The target was a peptidase M17 leucyl aminopeptidase N-terminal domain-containing protein from Myxococcota.

Target sequence: MAGPSFDPSGAVRFDLRNGAASDAKGKRVVLIPVEALSALGDGQRLALAMIGQATGQACGARVASRLGGDAGVRKASLEDVVSHLAGELAVAGLGMLHIERWGRALVCVLAQAPIADEAFLEATLSGALSSATGREVMCACMGAEGGQTKFFCGAAATADRVRTAVGEGKRPAEILASLQEGGAS

Starting minibinder: KVSLSELWEGLGDDKSIFDVLFSDDFSFDKFWEIVEKRLKELGKTEEDLDAEPLEDSSDDGLPRYRLIVR

Co-folded model of the target and the binder:
């Protein structure tokens, strides 16, 4: 899951004397039952997505910090970013991230996510990848099966095309095939 | 076997895989043009990519692989 360079030590620090928990960057955090967050999806979906984006941004910022900031991130391999982000998402309890290749297409996969709301997951992964890479990244869910949610991640315009195709009922392989031609024609 | 990161090491110092993946004019054809060029430069083919094949995980007919995370 997470690569061997990810070290979870000190990912959360508890200070029982002051009733506090902090992340690796010293930011105060709280433990919220998953059921409370999932309930927002019934009528407060925008709020849930905003929580996802903020949480993802924090995960990605910790990745960028571990990789040496903007300069380090520009030199980082895909494997370095993915392994560290997978570790940060796992520490946050949000699921297991990995990358699949389908023919020649790359697909981001988040497994065993406790919150299955697609807008939440899109916002979380978008925030995480944007913060980790220093670029604007938008993720579009292409579907879920077997406890895994599959995403295209890229520029906003491309992600919007994926989202539209999903809404038209196209299957993931059909969607990815359309991206082989992209805007090149 | 070769990983995607190894393919990108031979590109210019100011090029990042994320500049390609997240560009406004992205397409998998453009991405794969770079990958194929690098594979050819290394004397490798697509079959040499370092990835774990996944068995019968889909009915869409595409071979699927999990990329190795280090």

Nothing was measured at the bench, and every structure and effect on binding described here was a model's prediction.

The first candidate made two replacements in the binder, p.Ser27Asp and p.Tyr65Phe. Ser27 had grazed target residues Leu179 to Gly182, while Tyr65 lay against target Arg101, paired with its backbone. Predicted binding was reduced, so the starting design remained the template. Phe65 kept both interactions, but Asp27 lost touch with the target and the neighboring binder residues Phe26 and Phe28 lost some packing, suggesting a disturbed loop.

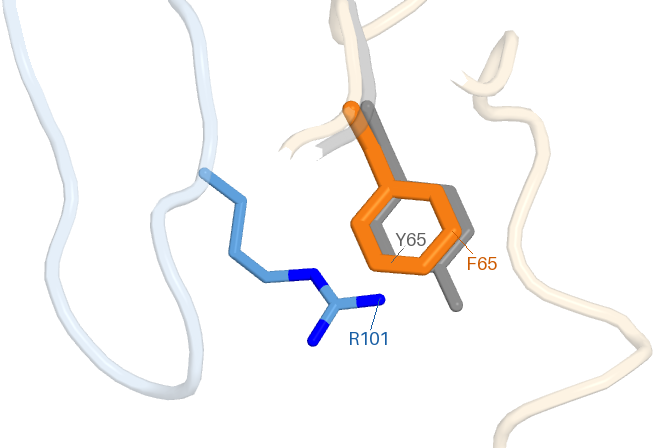
The p.Tyr65Phe replacement beside target Arg101, with the old side chain gray, the new one orange and the target blue. The close-ups each come from a single predicted structure, whose polar contacts are dashed; a bond that most other predictions lack is treated as absent in the text.

Next came p.Ser16Asp, in a loop just within reach of target Arg74 and Arg135, and p.Ala51Phe, at a strand position with no lasting target contact. Predicted affinity was higher, and both entered the template. Asp16 formed salt bridges with the two arginines, and Phe51 settled against target Arg101. Either the charge pairing or the added aromatic surface could have helped.

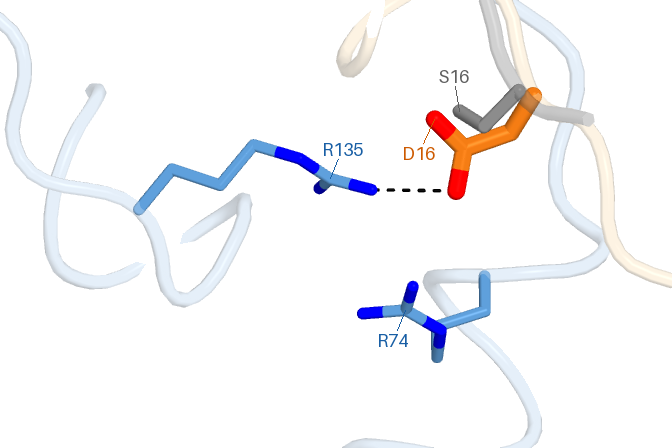
The p.Ser16Asp replacement with target Arg74 and Arg135.

The pair p.Phe26Trp and p.Glu46Asn altered a loop ring resting on target Phe152 and an acid bridging target Arg101 and Arg104. It lowered predicted affinity. Trp26 also reached target Thr158, Leu179 and Gln180, but Asn46 lost the salt bridges, and backbone hydrogen bonds to Leu179 and Gln180 disappeared. Those losses apparently outweighed the extra packing.

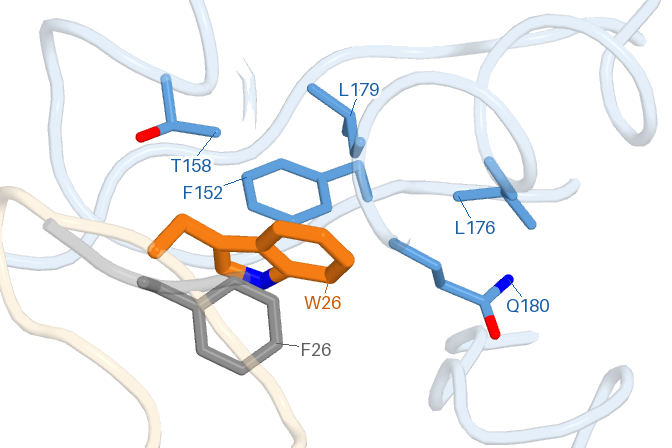
The p.Phe26Trp replacement among target Phe152, Thr158, Leu179 and Gln180.

With p.Ser5Tyr and p.Asp16Trp, aromatics replaced a helix serine touching target Ser77 and the aspartate paired with target Arg74 and Arg135. Predicted binding was sharply reduced, and the binder could not be placed reliably. Crowding at position 5 and the lost charge at 16 were both plausible causes.

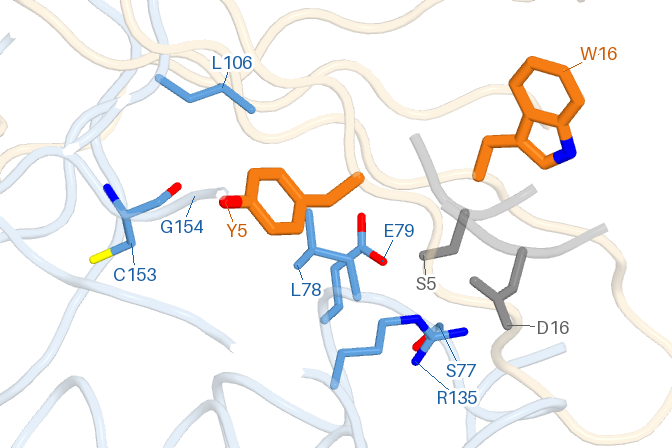
The p.Ser5Tyr and p.Asp16Trp replacements, overlaid on the template's pose near target Ser77, Glu79 and Arg135.

Another candidate combined p.Phe22Ser and p.Ser23Pro. Phe22, in the binder's second helix, had nestled among target Thr133, Arg135, Val137, Cys153 and Gly154, while Ser23 brushed target Ala155. Predicted affinity was far lower, with no trustworthy arrangement of the complex. Serine probably left that patch uncovered, and proline may have strained the helix end.

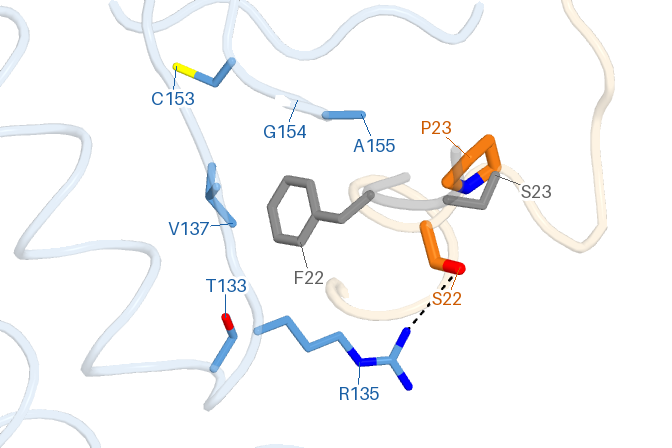
The p.Phe22Ser and p.Ser23Pro replacements near target Thr133, Arg135, Val137 and Ala155.

The same light contact with target Ala155 was involved in p.Ser23Ala, joined by p.Pro63Asp at a loop residue hydrogen-bonded to target Gly103. Predicted binding was essentially unchanged, and neither was kept. The contacts persisted too, consistent with a bond to Gly103 that used only backbone atoms.

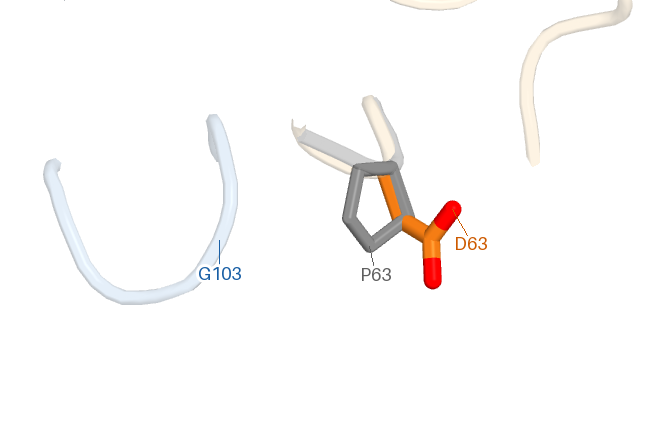
The p.Pro63Asp replacement beside target Gly103.

The replacements p.Phe28Trp and p.Glu46Val came together. Phe28, in the binder's third helix, had lain against target Ala105, Leu106, Leu176, Leu179 and Gln180, and Glu46 had paired with target Arg101 and Arg104. Predicted affinity stayed about level, leaving the template as it was. Trp28 added contact with target Phe152 and a hydrogen bond to the Leu176 backbone, while Val46 gave up the salt bridges. A gain and a loss may have cancelled.

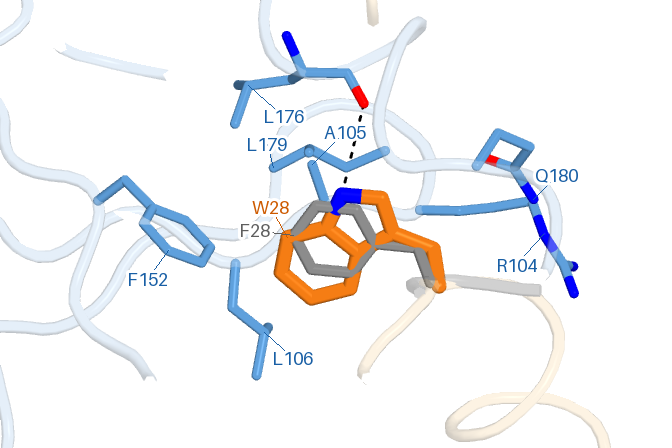
The p.Phe28Trp replacement among target Leu106, Phe152, Leu176 and Leu179.

At the binder's tail, p.Val69Tyr and p.Arg70Asn changed a valine lying on target Glu79, Val82 and Ser83 and an arginine skimming target Ser5 and Ser83. Predicted binding hardly moved, and the pair was set aside. Tyr69 covered the same residues, and Asn70 hydrogen-bonded to target Ser5, though bonds between flexible chain ends may be worth little.

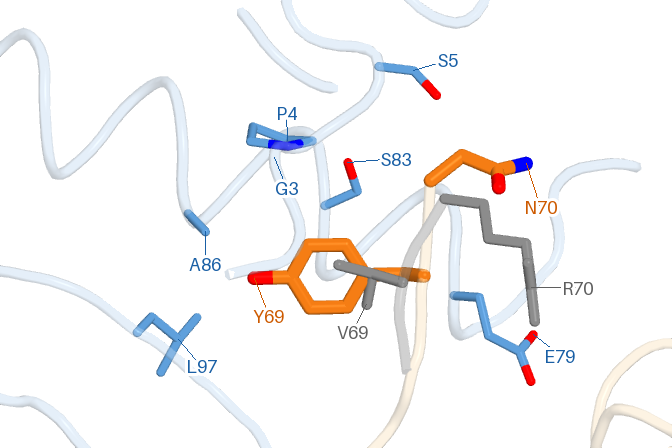
The p.Val69Tyr and p.Arg70Asn replacements near target Ser5, Glu79 and Ser83.

In p.Phe26Gln and p.Arg66Asn, amides replaced the ring on target Phe152 and a strand arginine lying against target His98. Predicted affinity was much lower, and no dependable binding mode emerged. Both replacements removed packing surface, a possible explanation, but their shares could not be separated.

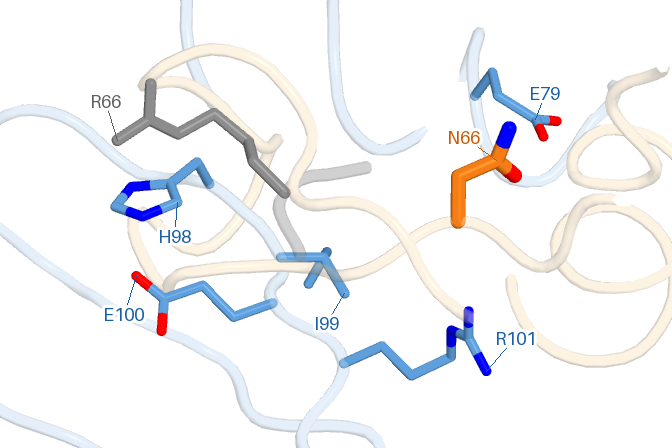
The p.Arg66Asn replacement, overlaid on the template's pose near target His98, Ile99 and Glu100.

The next candidate carried p.Ser3Tyr, at the fringe of target Glu79, and p.Glu36Trp, at a helix residue salt-bridged to target Arg104. It greatly reduced predicted binding and left the binder's position uncertain. The lost charge or the bulk of either new ring might have been responsible.

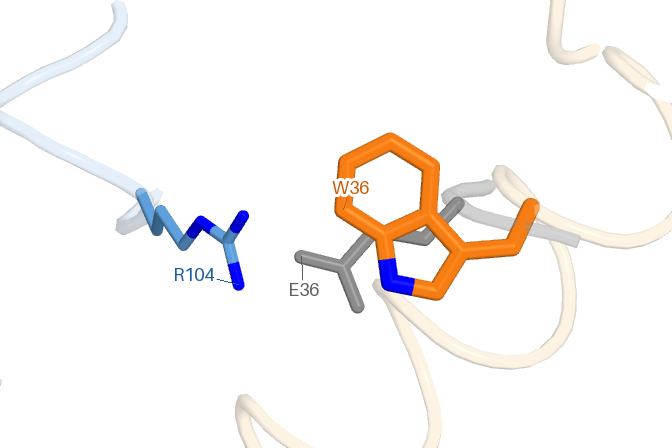
The p.Glu36Trp replacement, overlaid on the template's pose beside target Arg104.

That partner of target Arg104 changed again in p.Glu36Ser, alongside p.Asp24Glu in a loop grazing target Ala155 and Thr158. Predicted binding was about the same, and the template stood. Glu24 remained peripheral, Ser36 lost the salt bridge, and binder Glu46 lost its bridge to target Arg101. The bridge from position 36 thus looked dispensable, making bulk the likelier problem in the preceding candidate.

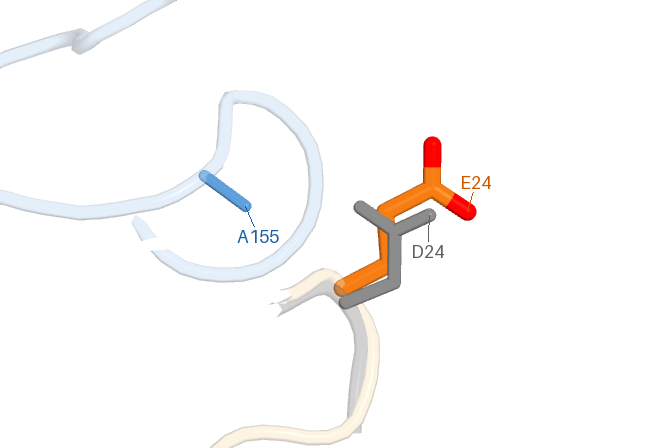
The p.Asp24Glu replacement beside target Ala155.

Two binder aromatics were exchanged in p.Phe22Gln and p.Tyr65Glu, one from the patch around target Val137 and the other from target Arg101. Predicted affinity was lower. Glu65 kept its contacts and gained a salt bridge to Arg101, but Gln22 touched only target Arg135. The new charge pair seemingly could not repay the lost nonpolar packing.

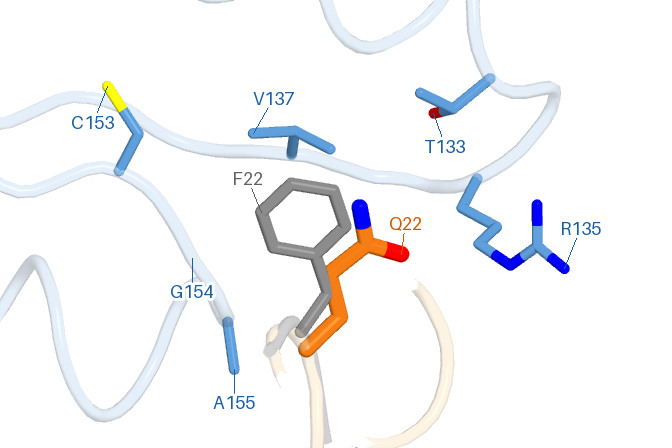
The p.Phe22Gln replacement among target Thr133, Arg135, Val137 and Cys153.

The replacements p.Asp19Tyr and p.Asp24Leu removed a helix acid paired with target Arg135 and a loop acid near target Ala155 and Thr158. A steep reduction in predicted binding followed, without a credible docked structure. Losing the salt bridge may have mattered, as may putting greasy side chains at polar positions.

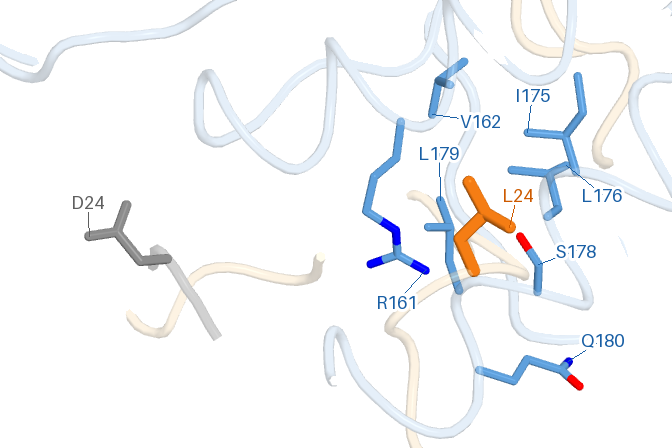
The p.Asp24Leu replacement, overlaid on the template's pose with target Arg161, Val162, Ile175 and Leu179.

Then p.Trp8Phe, at a first-helix position with no persistent target contact, accompanied p.Pro63Asp at the backbone link to target Gly103. Predicted binding improved, and this became the template. Neither position changed its contacts, but binder Phe18 gained target Ser77 and binder Leu21 gained target Leu78. Since Asp63 had appeared in a neutral pair, the smaller ring at position 8 may have let the helices settle, although it was never tested alone.

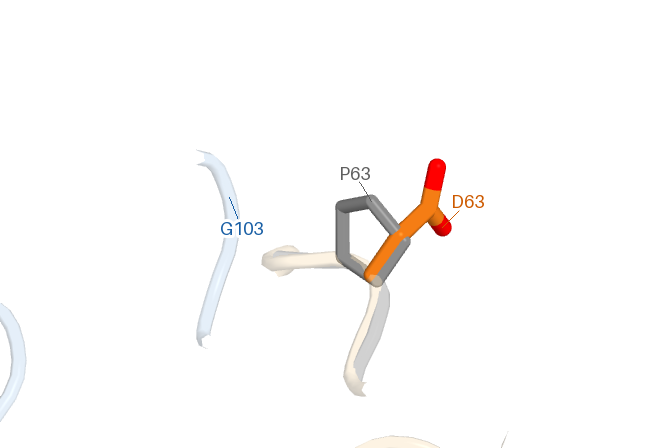
The p.Pro63Asp replacement with target Gly103.

Another pairing joined p.Leu7Met, also without a stable target contact, to p.Phe28Trp, at the ring lodged among target Ala105, Leu106, Phe152, Leu176, Leu179 and Gln180. Predicted affinity was higher, and both were carried forward. Met7 stayed off the interface, and Trp28 no longer reached Phe152 or Leu176. Binder Leu4 met target Leu106 and binder Asp29 added a hydrogen bond to target Gln180, while binder Leu21, Ser27 and Phe31 lost contacts. This mixed exchange did not clearly explain the gain.

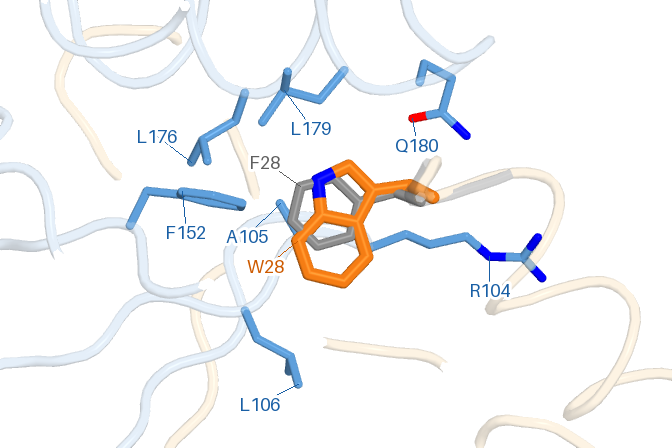
The p.Phe28Trp replacement among target Ala105, Leu106, Leu179 and Gln180.

Two loop side chains shrank in p.Leu62Val and p.Val69Ala. Leu62 had touched target Trp102 and Ala173, and Val69 target Glu79, Val82 and Ser83. With predicted binding practically unchanged, neither was adopted. Ala69 kept its partners, Val62 lost Ala173, and binder Arg64 lost a salt bridge to target Glu100, suggesting some tolerance at these edges.

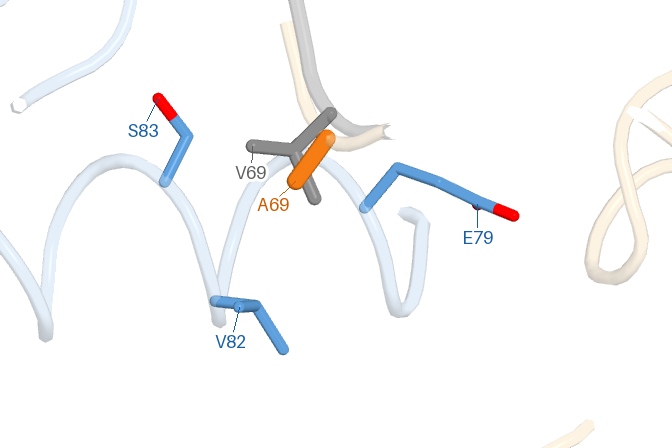
The p.Val69Ala replacement beside target Glu79, Val82 and Ser83.

The loop skirting target Ala155 and Thr158 received p.Ser23Arg and p.Asp24Ser. Predicted affinity was far lower, and the model found no convincing placement. The slight original contacts did not explain this, though a shift toward positive charge may have suited the arginine-rich target surface poorly.

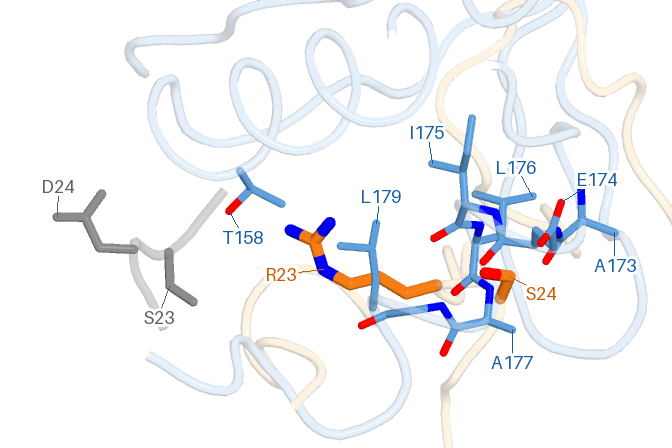
The p.Ser23Arg and p.Asp24Ser replacements, overlaid on the template's pose with target Thr158, Ile175 and Leu179.

In p.Phe18Ser and p.Tyr65Arg, the binder traded a helix ring spanning target Ser77, Leu78, Val81, Thr133 and Arg135, and the tyrosine on target Arg101. Predicted binding was reduced. Ser18 retained only Arg135, and Arg65 kept the backbone bond without the packing. An uncovered hydrophobic patch and a positive charge beside Arg101 could both have contributed.

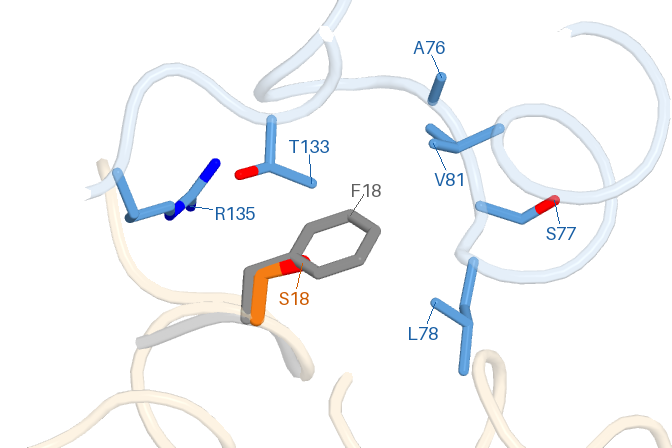
The p.Phe18Ser replacement among target Ser77, Leu78, Val81, Thr133 and Arg135.

The best design overall carried p.Leu7Met, p.Trp8Phe, p.Ser16Asp, p.Phe28Trp, p.Ala51Phe and p.Pro63Asp. Its predicted binding was greatly improved over the start, and its interface was modelled with confidence.

Final sequence: KVSLSEMFEGLGDDKDIFDVLFSDDFSWDKFWEIVEKRLKELGKTEEDLDFEPLEDSSDDGLDRYRLIVR

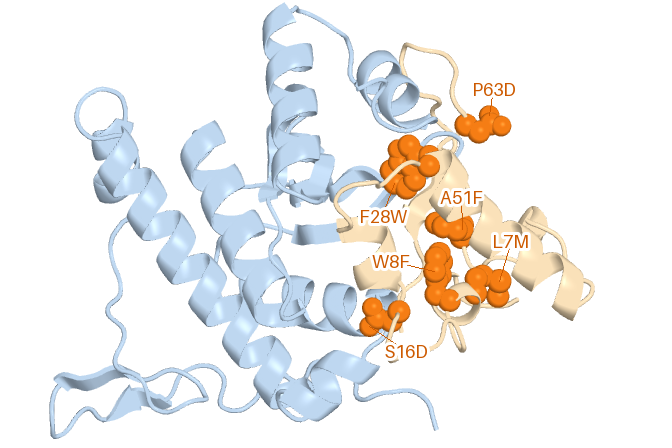
The final complex, with the target pale blue, the binder pale orange and side chains that differ from the start as orange spheres.

The predictions favored a binder that covered this target's nonpolar patches with aromatic rings: Phe18 on target Leu78 and Val81, Phe22 by target Val137 and Cys153, Phe26 on target Phe152, and tryptophan or phenylalanine at 28 between target Leu106 and Leu179. Backbone hydrogen bonds aligned binder positions 63, 65 and 67 with target Gly103, Arg101 and Ile99, and positions 28 and 29 with target Leu179 and Gln180.

Around the target's arginines, the predictions favored acids and flat rings. Binder Asp16 and Asp19 paired with target Arg135, binder Glu46 paired with target Arg101 and Arg104, and binder Trp32, Phe51 and Tyr65 lay against Arg101. Binder position 69 accepted both small and large side chains, and replacements off the interface, at 7 and 8, were part of improved candidates.

The disfavored candidates put polar residues at binder positions 18, 22 or 26, put bulky rings at 3, 5, 16, 19 or 36, or removed the acid from the loop at 23 and 24. Because replacements always came in pairs, each of these warnings was an inference from combined predicted effects.